Mutations in a nanobody designed against endoribonuclease L-PSP

The target was endoribonuclease L-PSP from Alphaproteobacteria.

Target sequence: MSPASKSKQVIGGANIEGLPISLAVKFGDLVFVSGTVAFDDEDRIVTGGIGAETLQTFRNIEKVLASAGCSLADILKVNVILSDSGDFDQFNAVYKTLFPKNPPARVTMAARLTIDARIEVDVVAGIGAGG

Starting nanobody, with residues numbered sequentially along the chain: QVQLQESGGGLVQAGGSLRLSCAASGTTYSLLYMGWYRQAPGKERELVAGILNDGSTTYADSVKSRFTISRDNAKNTVYLQMNSLKPEDTAVYYCAAVRRSDIDIAYWGQGTQVTVSS

Folding the sequences together gives this model.
């Protein structure tokens, strides 16, 4: 049995020198997930507007969290960037369905994204935080 | 799946220039990351330069100011402009790429030889 790690653990990198980002980083029981958008399995942003993009973005985040032994219920902090602040009400309606109990801390802002998407999300999760 | 094809290598005299290209196929979207690596005989493969789809770049110290990486996202093509070439730049140069959807996998080209004569 090894003691708990005190060093950063990269999750979801090709382990290739020069790639300046990781899919996620684990430190102790904390998992930090990089900005995620609504790519499908063919690397296309899903159609259907902000509601569909919100759902797909969190499905993509859920896959990353699962590789670290977490689920959406373990999320502690959500950072949301909308490309259009007019999407807030529709985004929020869908978002509420994803966190029906003990919602995480959240910030929501509007900004132009570096990719043609309506939403980008990053999260911090704690292994076992959702009980 | 993702296939990488390098071109532009060859023999050049010290002080000369070469431009490498690497075209990716097998994907419809811009790759997250593309990079150039090199391996000289008896040495381990090393980073030369890398570039993200947002244009952020990384360079090995040994090539800074002499080499410039760039990419054309619409063509999924990465370029390496190599100026002021030195004999120690002699190596096989490999293109590598990473897709966002399977970031755990690096795709590699077959390599192109660059030989710098003194």

All structures and outcomes described here were computed, and none was checked by experiment.

The first mutant carried Y29→N + V98→F + R100→V + D104→Y. In the starting nanobody, Y29 lay against target F39, D43 and R44, V98 grazed A14 and I16, R100 contacted F39, and D104 touched G12 and hydrogen-bonded to the G13 backbone. The result was a large predicted loss. No reliable pose emerged, and the effect could not be assigned to any one mutation.

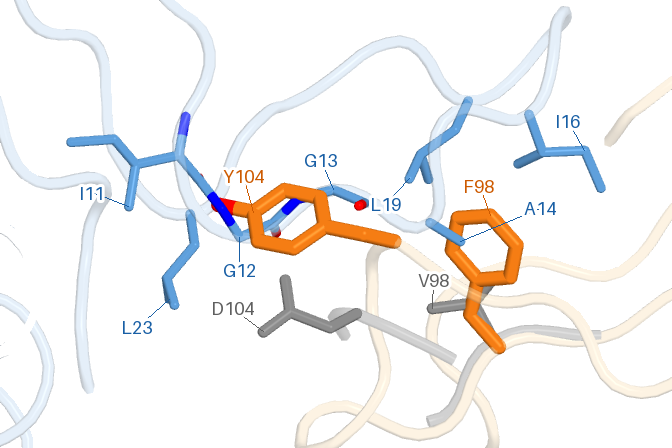
D104→Y and V98→F are overlaid on the parent pose near target G12, G13, A14 and I16, with old side chains gray, new ones orange and target residues blue. Dashes in these pictures mark polar contacts in a single prediction; some don't hold up in repeat predictions, and the text doesn't count them.

In T28→A + R100→W + D102→Y + I103→P, the most engaged residue replaced was I103, which contacted target G12, G13, L19 and L23 and formed a backbone hydrogen bond with A14. Binder R100 touched target F39, T28 skimmed E42 and R44, and D102 had no steady partner. The combination was predicted to be neutral and was not kept. W100 reached target F39 and I115, while P103 retained L23 and the A14 bond, suggesting that these CDR3 positions tolerated other nonpolar shapes.

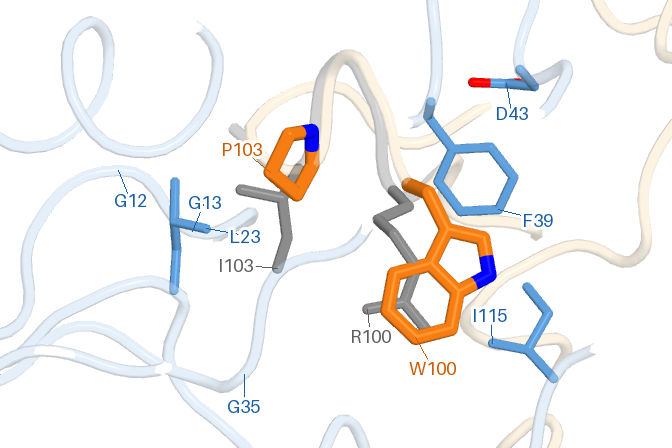
I103→P and R100→W are shown with target L23, F39 and I115.

R99→Y replaced the CDR3 arginine that formed a salt bridge with target D43. Computed binding went down sharply, and the mutant could not be placed with confidence. Tyrosine has no positive charge to pair with the aspartate, which probably accounted for the loss.

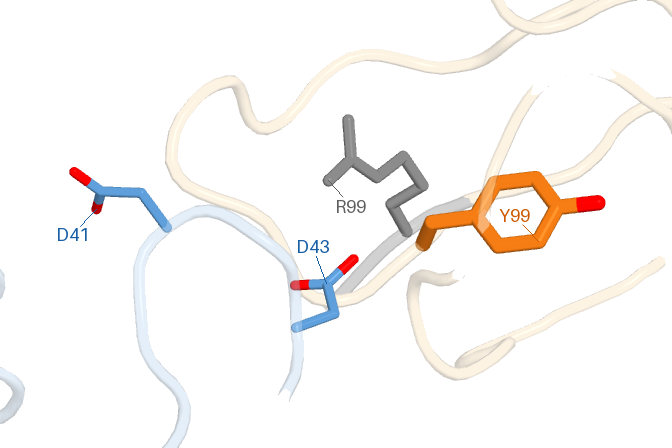
R99→Y is overlaid on the parent pose beside target D41 and D43.

L52→F + R99→L + I103→F + I105→E altered the CDR2 leucine resting on target P20, the bridge to D43, the packing around L19 and L23, and a faint contact with A14. The mutant came out level in the prediction and was set aside. It adopted a different pose, with F52 against target G51, Q90 and V94 and the other new residues making no steady contact, so it said little about the original site.

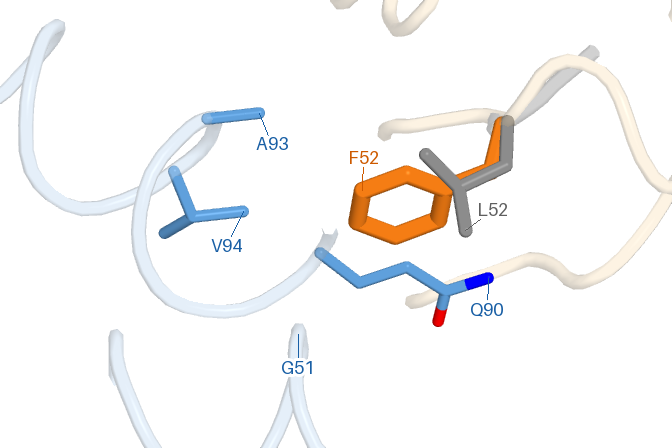
L52→F is shown near target G51, Q90 and V94, with the parent overlaid on the new pose.

T28→V + D102→M + I103→L + I105→K changed I103, seated against target L19 and L23, along with three residues that touched the target lightly or not at all. It was predicted to be beneficial and became the parent sequence. L103 kept the backbone bond to target A14 and contacted I21 and L23. Binder R100 moved from target F39 to I115 and binder A106 gained I16, while Y29 and Y33 released target R44 and P20, respectively. CDR3 may have settled better on these hydrophobic residues, although no mutation could be credited alone.

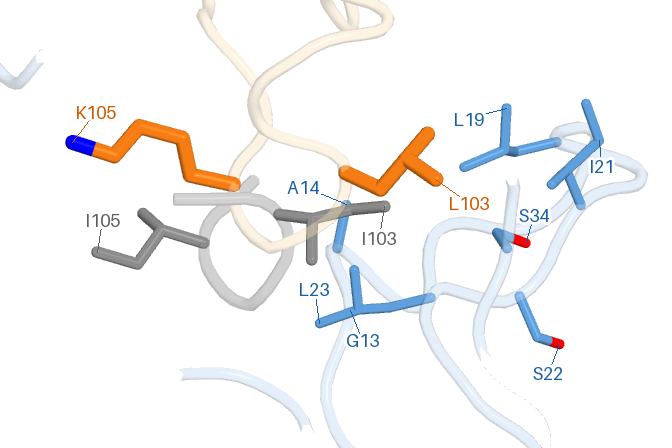
I103→L and I105→K are shown with target A14, I21 and L23.

L52→W enlarged the CDR2 residue lying on target P20. This mutant came out behind the new parent in the prediction and had no dependable pose. The indole was possibly too bulky for that spot; the earlier phenylalanine had been accommodated only in another pose.

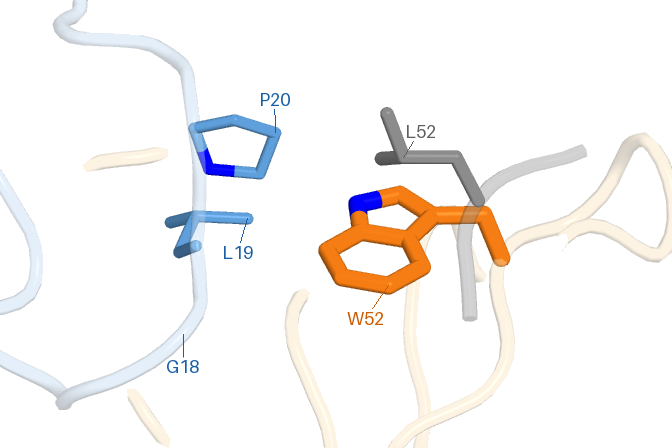
L52→W is shown beside target G18, L19 and P20.

S101→F replaced a small CDR3 residue in contact with target F39. Computed binding was essentially unchanged, and serine was retained. The ring reached target V37, F39, I115 and E120, but binder L47, R100 and A106 lost their respective contacts with G18, I115 and I16. Gains and losses may have cancelled.

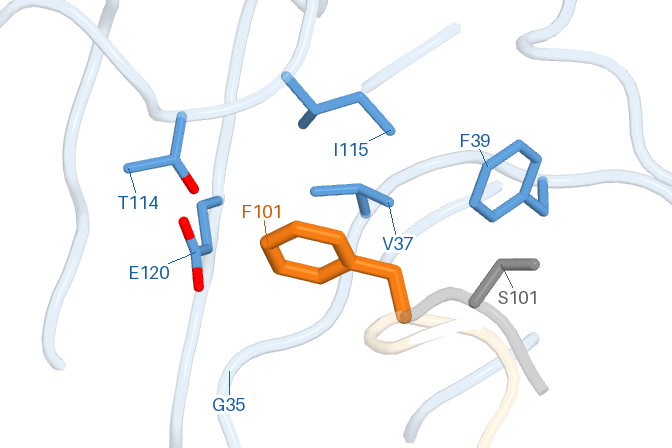
S101→F is shown among target V37, F39, I115 and E120.

R99→W again changed the salt-bridge partner of target D43. It was predicted to be deleterious, and the pose became uncertain. As with tyrosine, an aromatic surface apparently could not stand in for the charge pair.

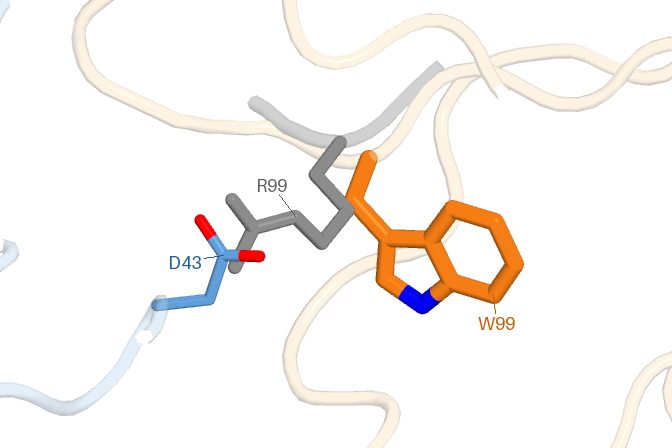
R99→W is shown next to target D43.

Y29→H + S30→V + Y33→N + R100→V spanned CDR1 and CDR3. In the parent, Y29 contacted target F39 and I115, S30 touched F39, and Y33 covered I16, G18 and L19. Binder R100 lay on target I115, hydrogen-bonded to T114 and formed a salt bridge with E120. A large predicted loss followed, with no credible pose. Lost aromatic packing and lost charge pairing could both have contributed.

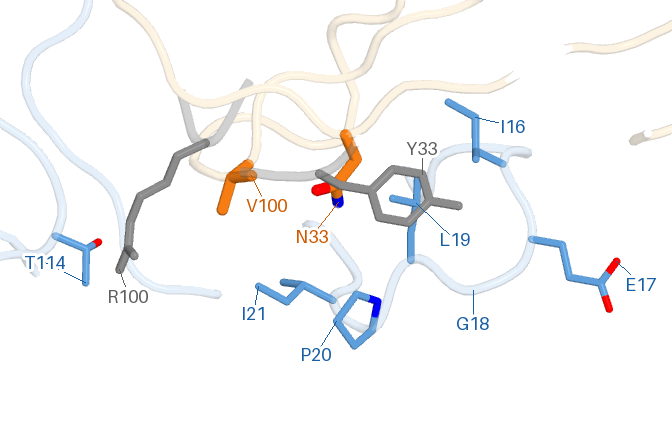
Y33→N and R100→V are shown with target I16, G18, L19 and T114.

Y33→D changed only the CDR1 tyrosine over target I16, G18 and L19. The mutant came out far behind in the prediction and lacked a settled pose. A short, charged side chain is costly to bury and probably suited this nonpolar loop poorly.

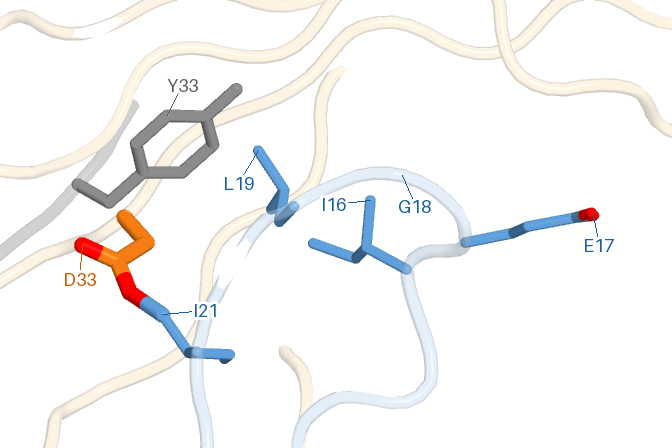
Y33→D is shown against target I16, E17, G18 and L19.

Y29→M + S30→T + Y33→S + S101→T replaced the same tyrosine together with the binder residues grouped around target F39. It was predicted to be strongly deleterious, and no trustworthy complex was obtained. Removal of the Y33 ring was a plausible cause, but was not separable from the other changes.

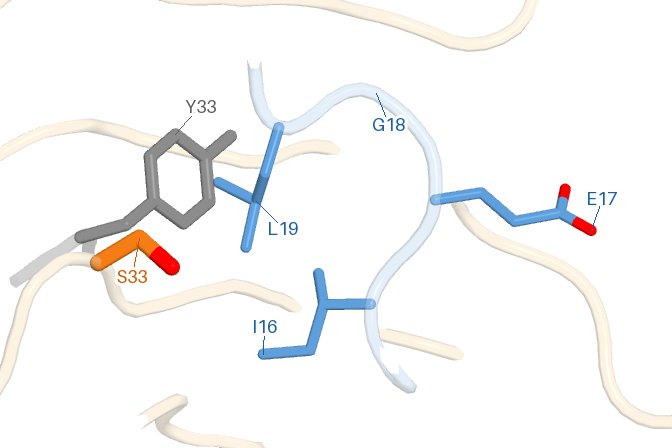
Y33→S is shown with target I16, E17, G18 and L19.

Y29→S + R100→W + M102→G + L103→I affected contacts with target F39 and I115, the bridge to E120, a glancing contact with D43, and the packing against I21 and L23. Computed binding fell steeply, leaving the pose unresolved. Binder W100 and I103 had each been tolerated in other backgrounds, so the missing Y29 ring, a more flexible loop with G102, or the combination itself may have been responsible.

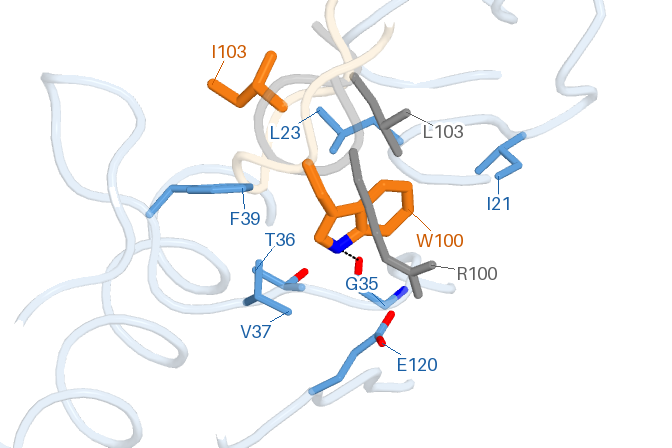
R100→W and L103→I are shown with target I21, L23, F39 and E120.

Y33→H put a smaller, more polar ring in place of the tyrosine on target I16, G18 and L19. The predicted loss was large, and the nanobody had no well-defined placement. Aromatic character alone seemed insufficient without the size and nonpolar face of tyrosine.

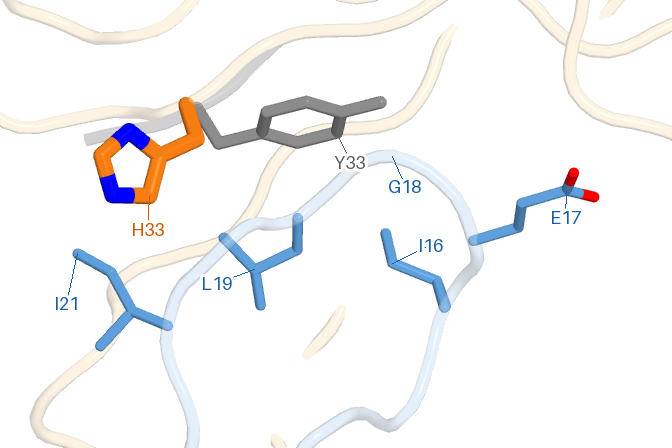
Y33→H is overlaid on the parent pose near target I16, G18 and L19.

S30→F + Y33→I + K105→W + A106→V replaced residues that touched, in order, target F39, the loop around G18, A14 (lightly) and I16. This mutant also trailed far behind in the prediction, with no reliable pose. Added hydrophobicity did not make up for the missing tyrosine, though crowding by the larger side chains could also have mattered.

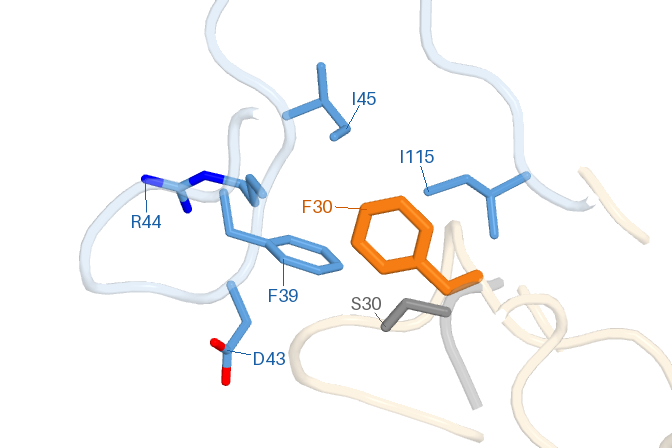
S30→F is shown with target F39, D43, R44 and I115.

L103→N exchanged the leucine that contacted target I21 and L23, and bonded through its backbone to A14, for a polar residue of similar size. It gave a large predicted gain and became the parent sequence. N103 itself only brushed target G13 and L23, so its own contacts did not explain the result. Binder M102, however, now lay against target A14, I21, S22 and L23, and both M102 and D104 made backbone bonds to A14. Binder L32 gained target L19, R99 bonded to the D41 backbone, and R100 regained F39. Asparagine may have favored a shifted CDR3 conformation in which methionine took over the leucine's site.

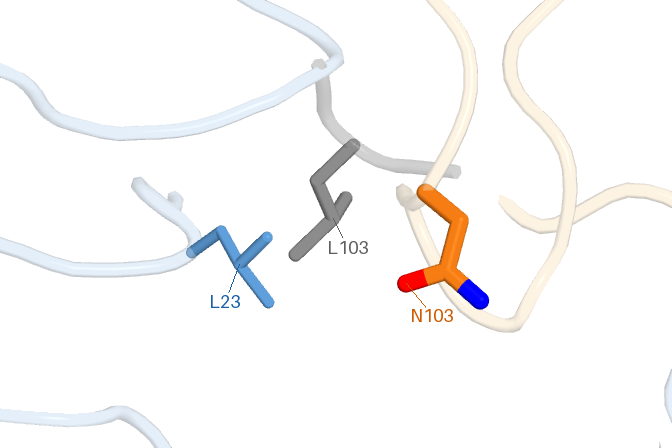
L103→N is shown near target L23, with the earlier parent overlaid on the new pose.

M102→I changed the methionine now seated against target A14, I21, S22 and L23. Computed binding dropped greatly. I102 kept target L23 but lost the A14 bond and touched N60 and V64 instead, while binder D104 came close to the like-charged target D43. A shorter, β-branched side chain probably could not fit where flexible methionine had.

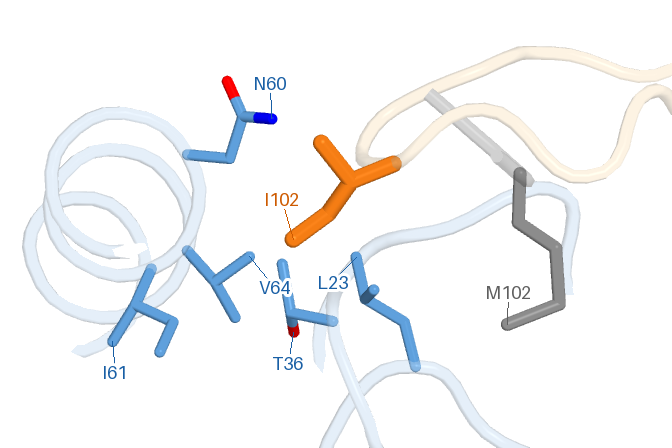
M102→I is shown near target L23, N60 and V64, with the parent overlaid on the new pose.

The best design overall carried T28→V + D102→M + I103→N + I105→K. It came out far ahead of the starting nanobody in the prediction, with a confidently modelled interface.

Final sequence: QVQLQESGGGLVQAGGSLRLSCAASGTVYSLLYMGWYRQAPGKERELVAGILNDGSTTYADSVKSRFTISRDNAKNTVYLQMNSLKPEDTAVYYCAAVRRSMNDKAYWGQGTQVTVSS

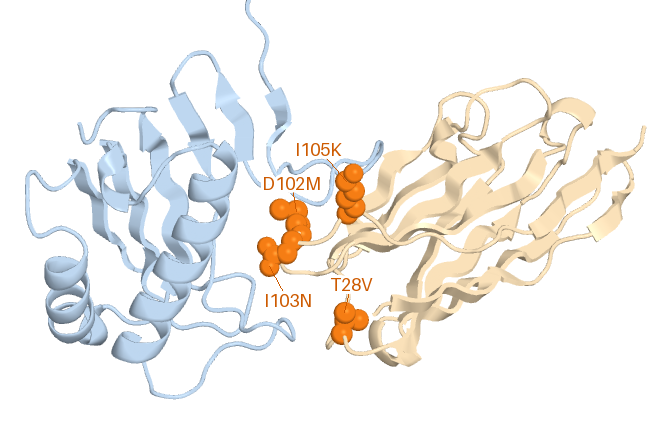
The whole final complex is shown with the target pale blue, the nanobody pale orange and the side chains that differ from the start as orange spheres.

The predictions favored a binder that spanned the target's largely nonpolar G13–L23 loop and the patch formed by F39, D43 and I115. On the loop, they favored tyrosine at binder position 33, leucine at 52 against target P20, and flexible, hydrophobic methionine at 102 beside asparagine at 103, with the CDR3 backbone bonded to target A14. Framework Y37, L47 and W108 added contacts around target I16–G18 but were never varied. On the patch, arginine was favored at binder position 99 to pair with target D43, supported by binder R100 and S101 against F39. The changes to avoid were smaller or more polar residues at 33, aromatics at 99, tryptophan at 52 and β-branched isoleucine at 102, while extra bulk at 101 brought no predicted benefit.